Scientist: How does a small helical binder cover a site that mixes aromatic rings with hydroxyls and positive charges? The target is the putative HTH-type transcriptional regulator NMA1593 from Neisseria meningitidis.

Target sequence: MRLTTKGRFAVTAMLDLAMNAQTGAVKLSAISERQNISLSYLEQLFGKLRRAGLVESLRGPGGGYILAAPAARINIAQIIAAAEDRLDATQCGSKANCHHGAPCLTHDLWENLNKTINDYLGSVTLQSIIEQKNNGDGSRVVQFTHIH

Starting minibinder: SREMIRAIKEIIAEHERQYEYHKRKLERHKRYIRAYAKYYSKDERMNLEIRRMEYQDDVDEAAMKIAVLRLVLREEERKLQ

Predicted structure:
């Protein structure tokens, strides 16, 4: 529903990876240094991202991570879904049984809000963010620490 | 209706209980950091702070739901006046 701390770090890390993997696999220690995210936290995030099929690990010397698909095919909703254990905005979880009409009313509100957010985030790709940054800024370095 | 108002109030009370649970969890974690952070590495201290942020996210979510539900309640109460 809202962008949480975990979701923000996952998006930041994926953007950094997308921008830096063109010359080879990217080490999580490098992302940790560039983005000021704990290395052990990135290791946990990337475990989730790999299980979701968004990144691949490459073993051995010179190893690290790469995107599992082109940046144009990876949207922000996928990244947040992979990083979050749960994306249900409803607290009643449809299990409220709508006993008196009020749970049905508020349930539909939360469902519609959740759908709107997911539709927007599903429309935004890693590539589209990178292109917008490049068009508005001639810098080769993209600062992700201010993403909210 | 009066039935709807009572149902909304019960839902608010449930979210208020969730808020208090998350708030206690956050405060317990903050106390843990104050007592023990100095015994952890820099990376682990960053992890403790990230965890604090995650617990704060849970508090803020519950607070937002309560605020929205109170607006809905006020509108329903207005309809009875």
């Amino acid at each position: 529903m809202r962008l949480t701390t975990k979701g923000r770090f996952a998006v930041t890390a994926m953007l950094d990876l997308a921008m830096n993997a063109q010359t080879g696999a990217v080490k999580l220690s490098a992302i940790s240094e560039r983005q000021n995210i704990s290395l052990s936290y990135l290791e946990q995030l990337f475990g989730k991202l790999r299980r979701a099929g968004l990144v691949e690990s490459l073993r051995g010397p010179g190893g690290g991570y790469i995107l599992a698909a082109p940046a144009a095919r990876i949207n922000i909703a996928q990244i947040i879904a992979a990083a979050e254990d749960r994306l249900d905005a409803t607290q009643c979880g449809s299990k409220a049984n709508c006993h008196h009409g009020a749970p049905c009313l508020t349930h539909d509100l939360w469902e519609n809000l959740n759908k709107t957010i997911n539709d927007y985030l599903g429309s935004v790709t890693l590539q589209s963010i990178i292109e917008q940054k490049n068009n508005g800024d001639g810098s080769r370095v993209v600062q992700f620490t201010h993403i909210h | 209706s009066r039935e709807m108002i009572r149902a909304i109030k019960e839902i608010i009370a449930e979210h208020e209980r969730q808020y208090e649970y998350h708030k206690r969890k956050l405060e317990r974690h903050k106390r843990y950091i104050r007592a023990y952070a100095k015994y952890y590495s820099k990376d682990e201290r960053m992890n403790l702070e990230i965890r604090r942020m995650e617990y704060q996210d849970d508090v803020d979510e519950a607070a937002m739901k309560i605020a929205v539900l109170r607006l809905v309640l006020r509108e329903e109460e207005r309809k009875l006046q």

Colleague: It needs both nonpolar surfaces and polar partners, and here the second of its two helices supplies most of them. All the structures and binding effects we discuss are computed, not measured. Residues are the binder's unless I assign them to the target.

Scientist: What do D43N and N47H, both in helix 2, do in the first trial?

Colleague: Computed binding goes down. D43 and N47 each hydrogen-bond to target S38 and S40. The mutations may disrupt that network, but the variant cannot be placed reliably.

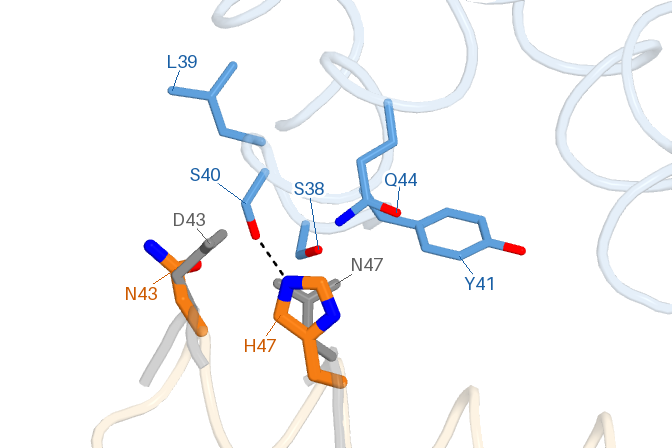
D43N and N47H near target S38 and S40, with old side chains gray, new ones orange and target residues blue. The close-ups each come from a single predicted structure, whose polar contacts are dashed; a bond that most other predictions lack is treated as absent in the text.

Scientist: And M4W in helix 1 with K65Y in helix 2?

Colleague: That scores slightly below the start. M4 grazes target L105, while K65 lies against target W110 and hydrogen-bonds to the target's A89 backbone. Where the new rings would sit is uncertain.

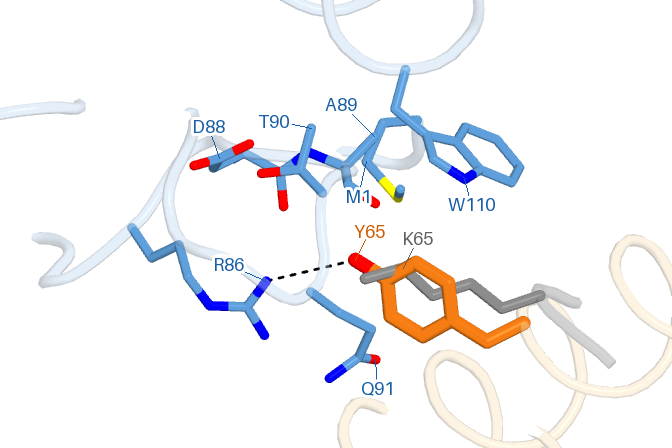
K65Y near target A89, Q91 and W110.

Scientist: What about I11E in helix 1 and E61W in helix 2?

Colleague: Predicted binding is stronger, making this the running best. Position 11 trades contact with target A102 for a hydrogen bond to target T106. W61 rests against target R2, replacing a salt bridge. Either mutation could be responsible.

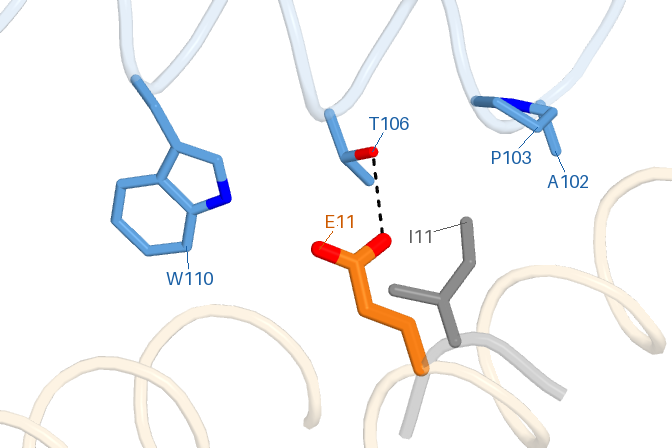
I11E near target A102, T106 and W110.

Scientist: Suppose we add A7Q, in helix 1, and K65R?

Colleague: Computed binding hardly moves, and neither is kept. The binder shifts, with Q7 meeting target G101 and R65 hydrogen-bonding to target N97, while E11 loses its bond to target T106.

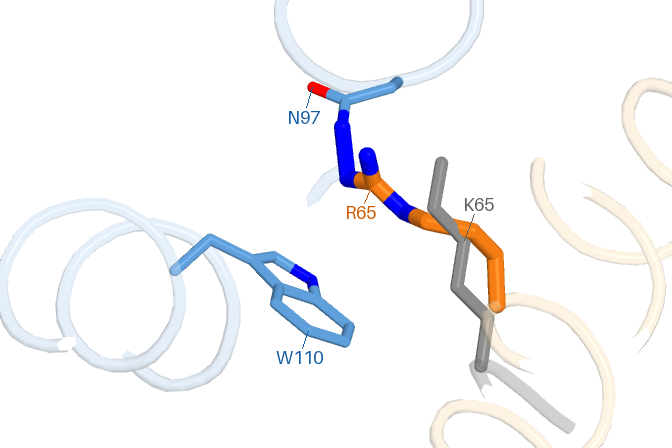
K65R near target N97 and W110.

Scientist: How do M4R, M53T and W61E fare?

Colleague: The modelled interaction gets weaker. R4 keeps contact with target L105, and E61 regains the salt bridge to target R2. In helix 2, T53 hydrogen-bonds to target T5 but lacks methionine's contact with target F9, a possible cost.

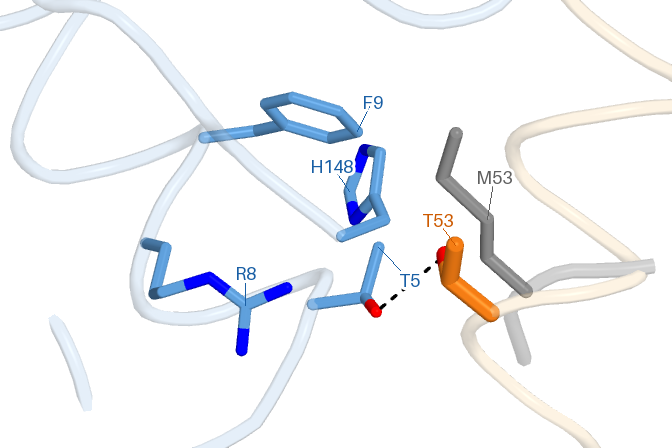
M53T near target T5, F9 and H148.

Scientist: And E16Q and E20A with K65R?

Colleague: They score slightly above the running best and are carried forward. Positions 16 and 20, in helix 1, have no lasting target contact, and arginine lies against target W110 as lysine does. The contacts don't explain the gain.

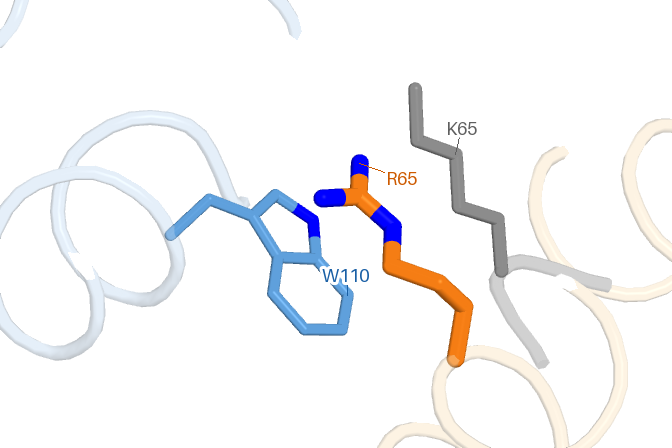
K65R beside target W110.

Scientist: What happens with M4A, H29Y and V68I?

Colleague: Computed binding goes up, so all three stay. A4 largely withdraws from target L105, and Y29 in helix 1 is off the interface. In helix 2, isoleucine may cover target W110 better than valine, though its effect isn't isolated.

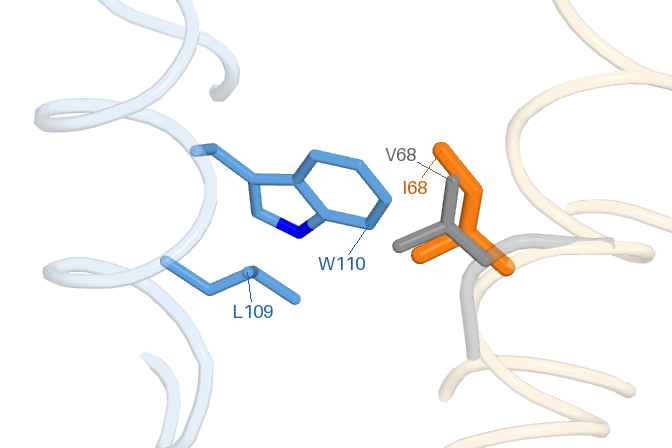
V68I near target L109 and W110.

Scientist: What if W61E and R65K restore the original residues?

Colleague: The pair is predicted to be tolerated, with no real change, and the running best stands. E61 forms a salt bridge with target R2, and both residues hydrogen-bond to target Q91. Losses elsewhere, including E11's hydrogen bond to target W110, may offset that.

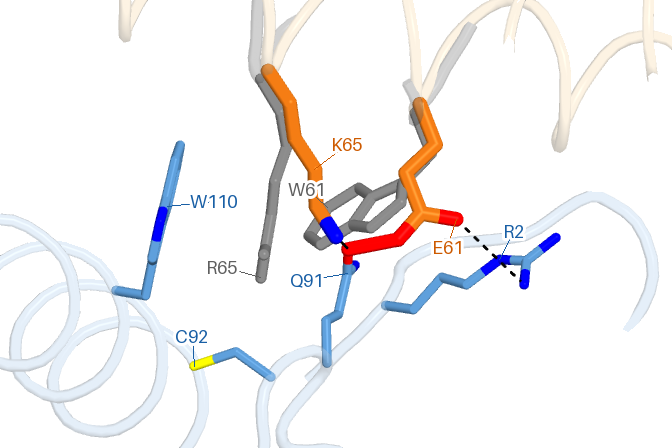
W61E and R65K near target R2, Q91 and W110.

Scientist: How about E11I, M46Q and R65F?

Colleague: Predicted binding is far weaker. Isoleucine cannot make E11's hydrogen bonds to target T106 and W110. In helix 2, M46 lies along the target's N36, I37 and S38 loop, whereas Q46 hydrogen-bonds to target N36 but leaves target I37. F65 still meets target W110. The blame may be shared.

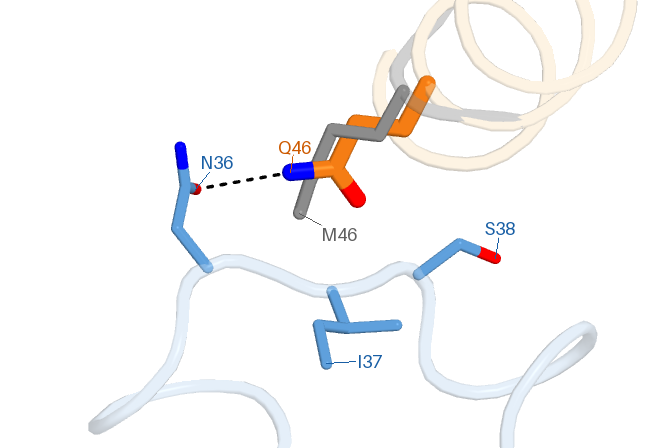
M46Q beside target N36, I37 and S38.

Scientist: And W61K with I68W?

Colleague: Computed binding goes down sharply. Position 61 leaves target R2 for a salt bridge with target D88. W68 reaches target L109 as well as W110, yet E11's bond to target W110 and D43's to target S38 disappear. The extra bulk or charge may unseat the binder.

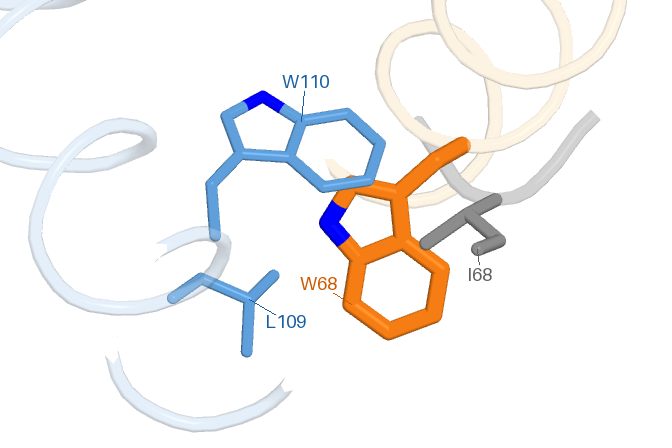
I68W near target L109 and W110.

Scientist: What comes of I50D, E54W and L69Q, all in helix 2?

Colleague: They are predicted to be very damaging. In the running best, I50 sits against target F9 and Y41, E54 hydrogen-bonds to that tyrosine, and L69 covers target T106 and W110. Polar replacements probably suit those aromatic patches poorly, but there is no dependable structure to check.

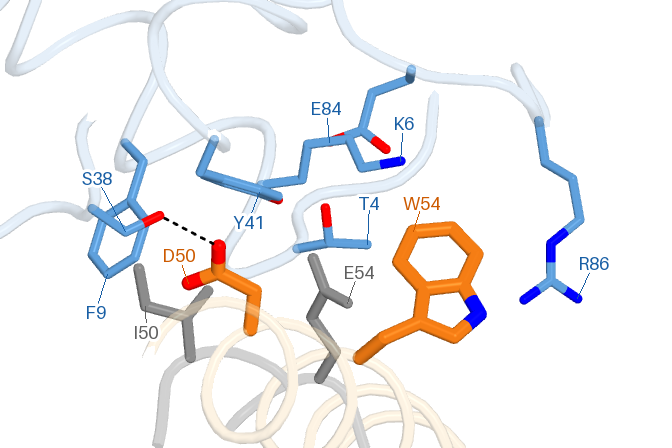
I50D and E54W near target K6, F9 and Y41.

Scientist: And Y29H with A35K, in helix 1?

Colleague: That scores about level with the running best and isn't adopted. Neither position holds on to the target, before or after. Elsewhere, D57 gains a salt bridge to target R8 and M53 leaves target F9.

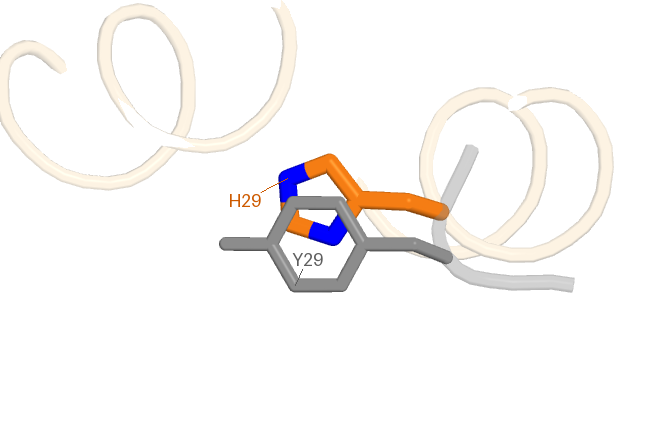
Y29H, with no target residue near enough to draw.

Scientist: What do M53N, I68M and L69M do?

Colleague: The modelled interaction gets weaker. Both methionines keep contact with target W110, but N53, like threonine earlier, misses target F9. That may contribute, although the previous trial loses the same contact without a clear penalty.

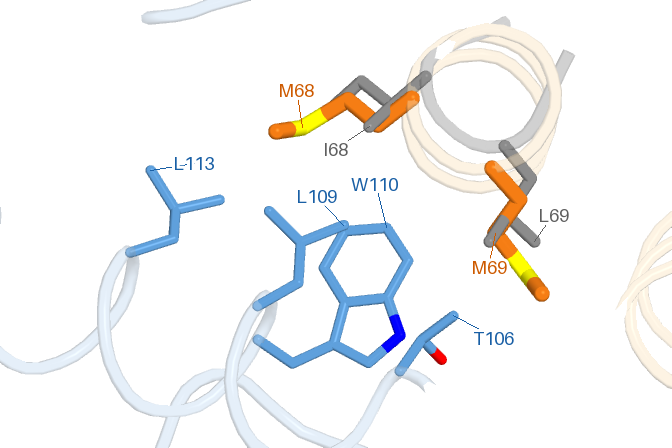
I68M and L69M near target T106, L109 and W110.

Scientist: How does the trial with I50V, D58Q and R65W go?

Colleague: It scores far below the running best. Valine offers target F9 and Y41 less surface, glutamine removes the charge that pairs D58 in helix 2 with target R2, and tryptophan might crowd target W110. These are inferences, since the variant's placement is unresolved.

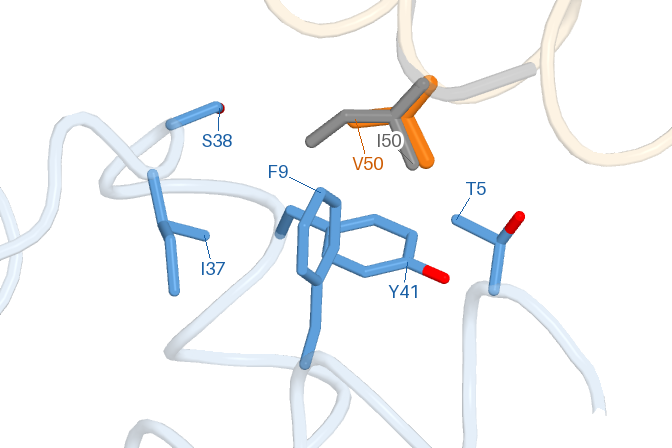
I50V near target F9, I37 and Y41.

Scientist: And D43T, N47L and M53Y?

Colleague: Predicted binding is much weaker. L47 meets target Y41, and Y53 retains contact with target T5 and F9. But T43 only brushes target S38, losing aspartate's hydrogen bonds to target S38, L39 and S40, which is a plausible cause.

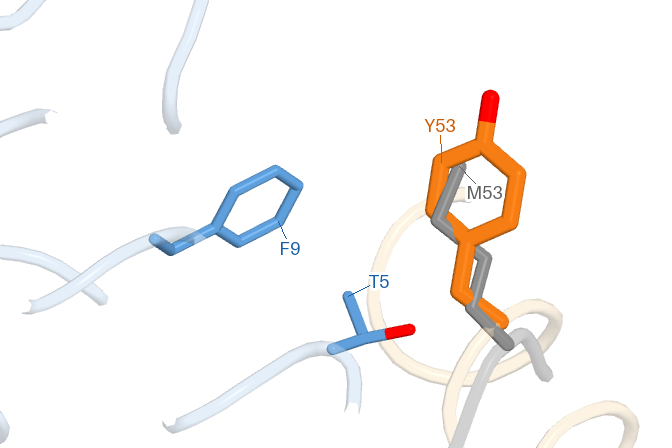
M53Y beside target T5 and F9.

Scientist: What about D43E with E76H?

Colleague: They are predicted to be advantageous, giving a new running best. E43 keeps the hydrogen bonds to the target's L39 and S40 backbone and now also nestles against that leucine. A carboxylate suits the exposed amides at the start of a target helix, and the longer one may fit better. Position 76, late in helix 2, makes no persistent contact, though it could still contribute.

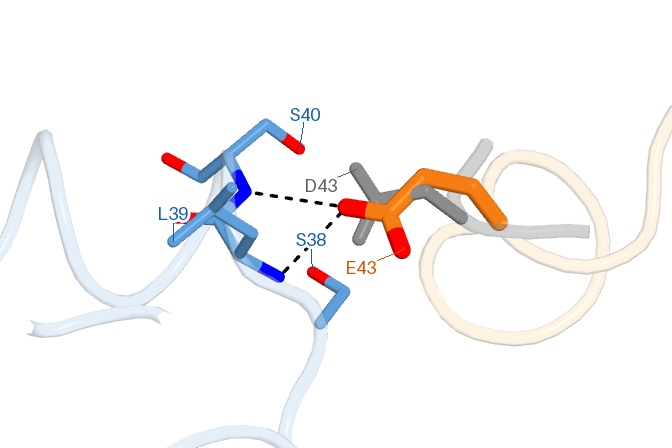
D43E beside target S38, L39 and S40.

Scientist: And D57Y with R65Q?

Colleague: Computed binding goes down steeply. D57, in helix 2, hydrogen-bonds to the side chain and backbone of target T5 and pairs with target R8. A bulky, neutral tyrosine is unlikely to reproduce that, and R65's contact with target W110 may suffer too. No trustworthy arrangement emerges for this variant.

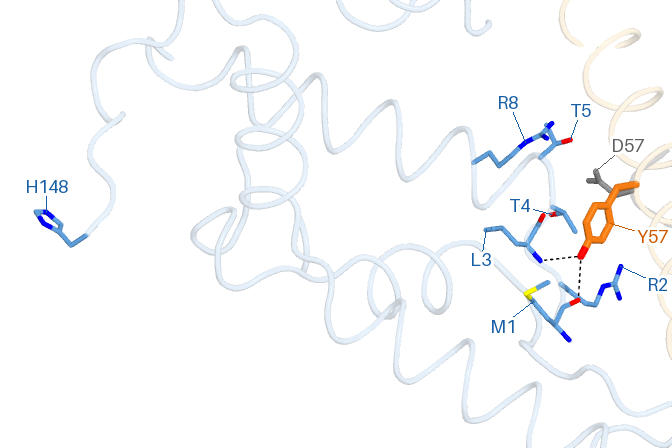
D57Y near target T4, T5 and R8.

Scientist: Which design comes out best overall?

Colleague: The one carrying M4A, I11E, E16Q, E20A, H29Y, D43E, E61W, K65R, V68I and E76H. Its predicted binding is far stronger than the start's, with moderate confidence in the modelled interface.

Its sequence: SREAIRAIKEEIAEHQRQYAYHKRKLERYKRYIRAYAKYYSKEERMNLEIRRMEYQDDVDWAAMRIAILRLVLREHERKLQ

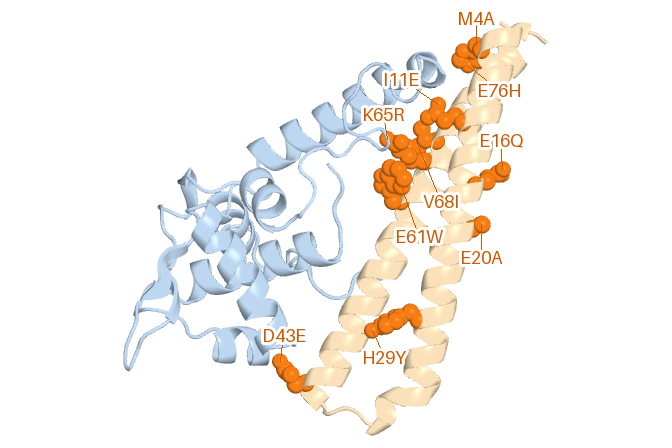
The final complex, with the target pale blue, the binder pale orange and side chains that differ from the start as orange spheres.

Scientist: So what does this target want from a binder?

Colleague: The predictions favor well-placed carboxylates: E43 at the target's L39 and S40 backbone, E54 at target Y41, D57 at target T5 and R8, D58 at target R2, and E11 at target T106 and W110. They also favor medium-sized nonpolar side chains: M46 along target I37, I50 and M53 around target F9, and I68 and L69 against target W110. Positions 61 and 65 allow some choice, since tryptophan with arginine and glutamate with lysine score alike.

Because the mutations come in groups, individual rules are tentative. Still, the predictions argue against removing the charge at 11, 43, 57 or 58, making 46, 50, 53 or 69 polar, shrinking I50, or putting aromatic rings at 54, 65 or 68.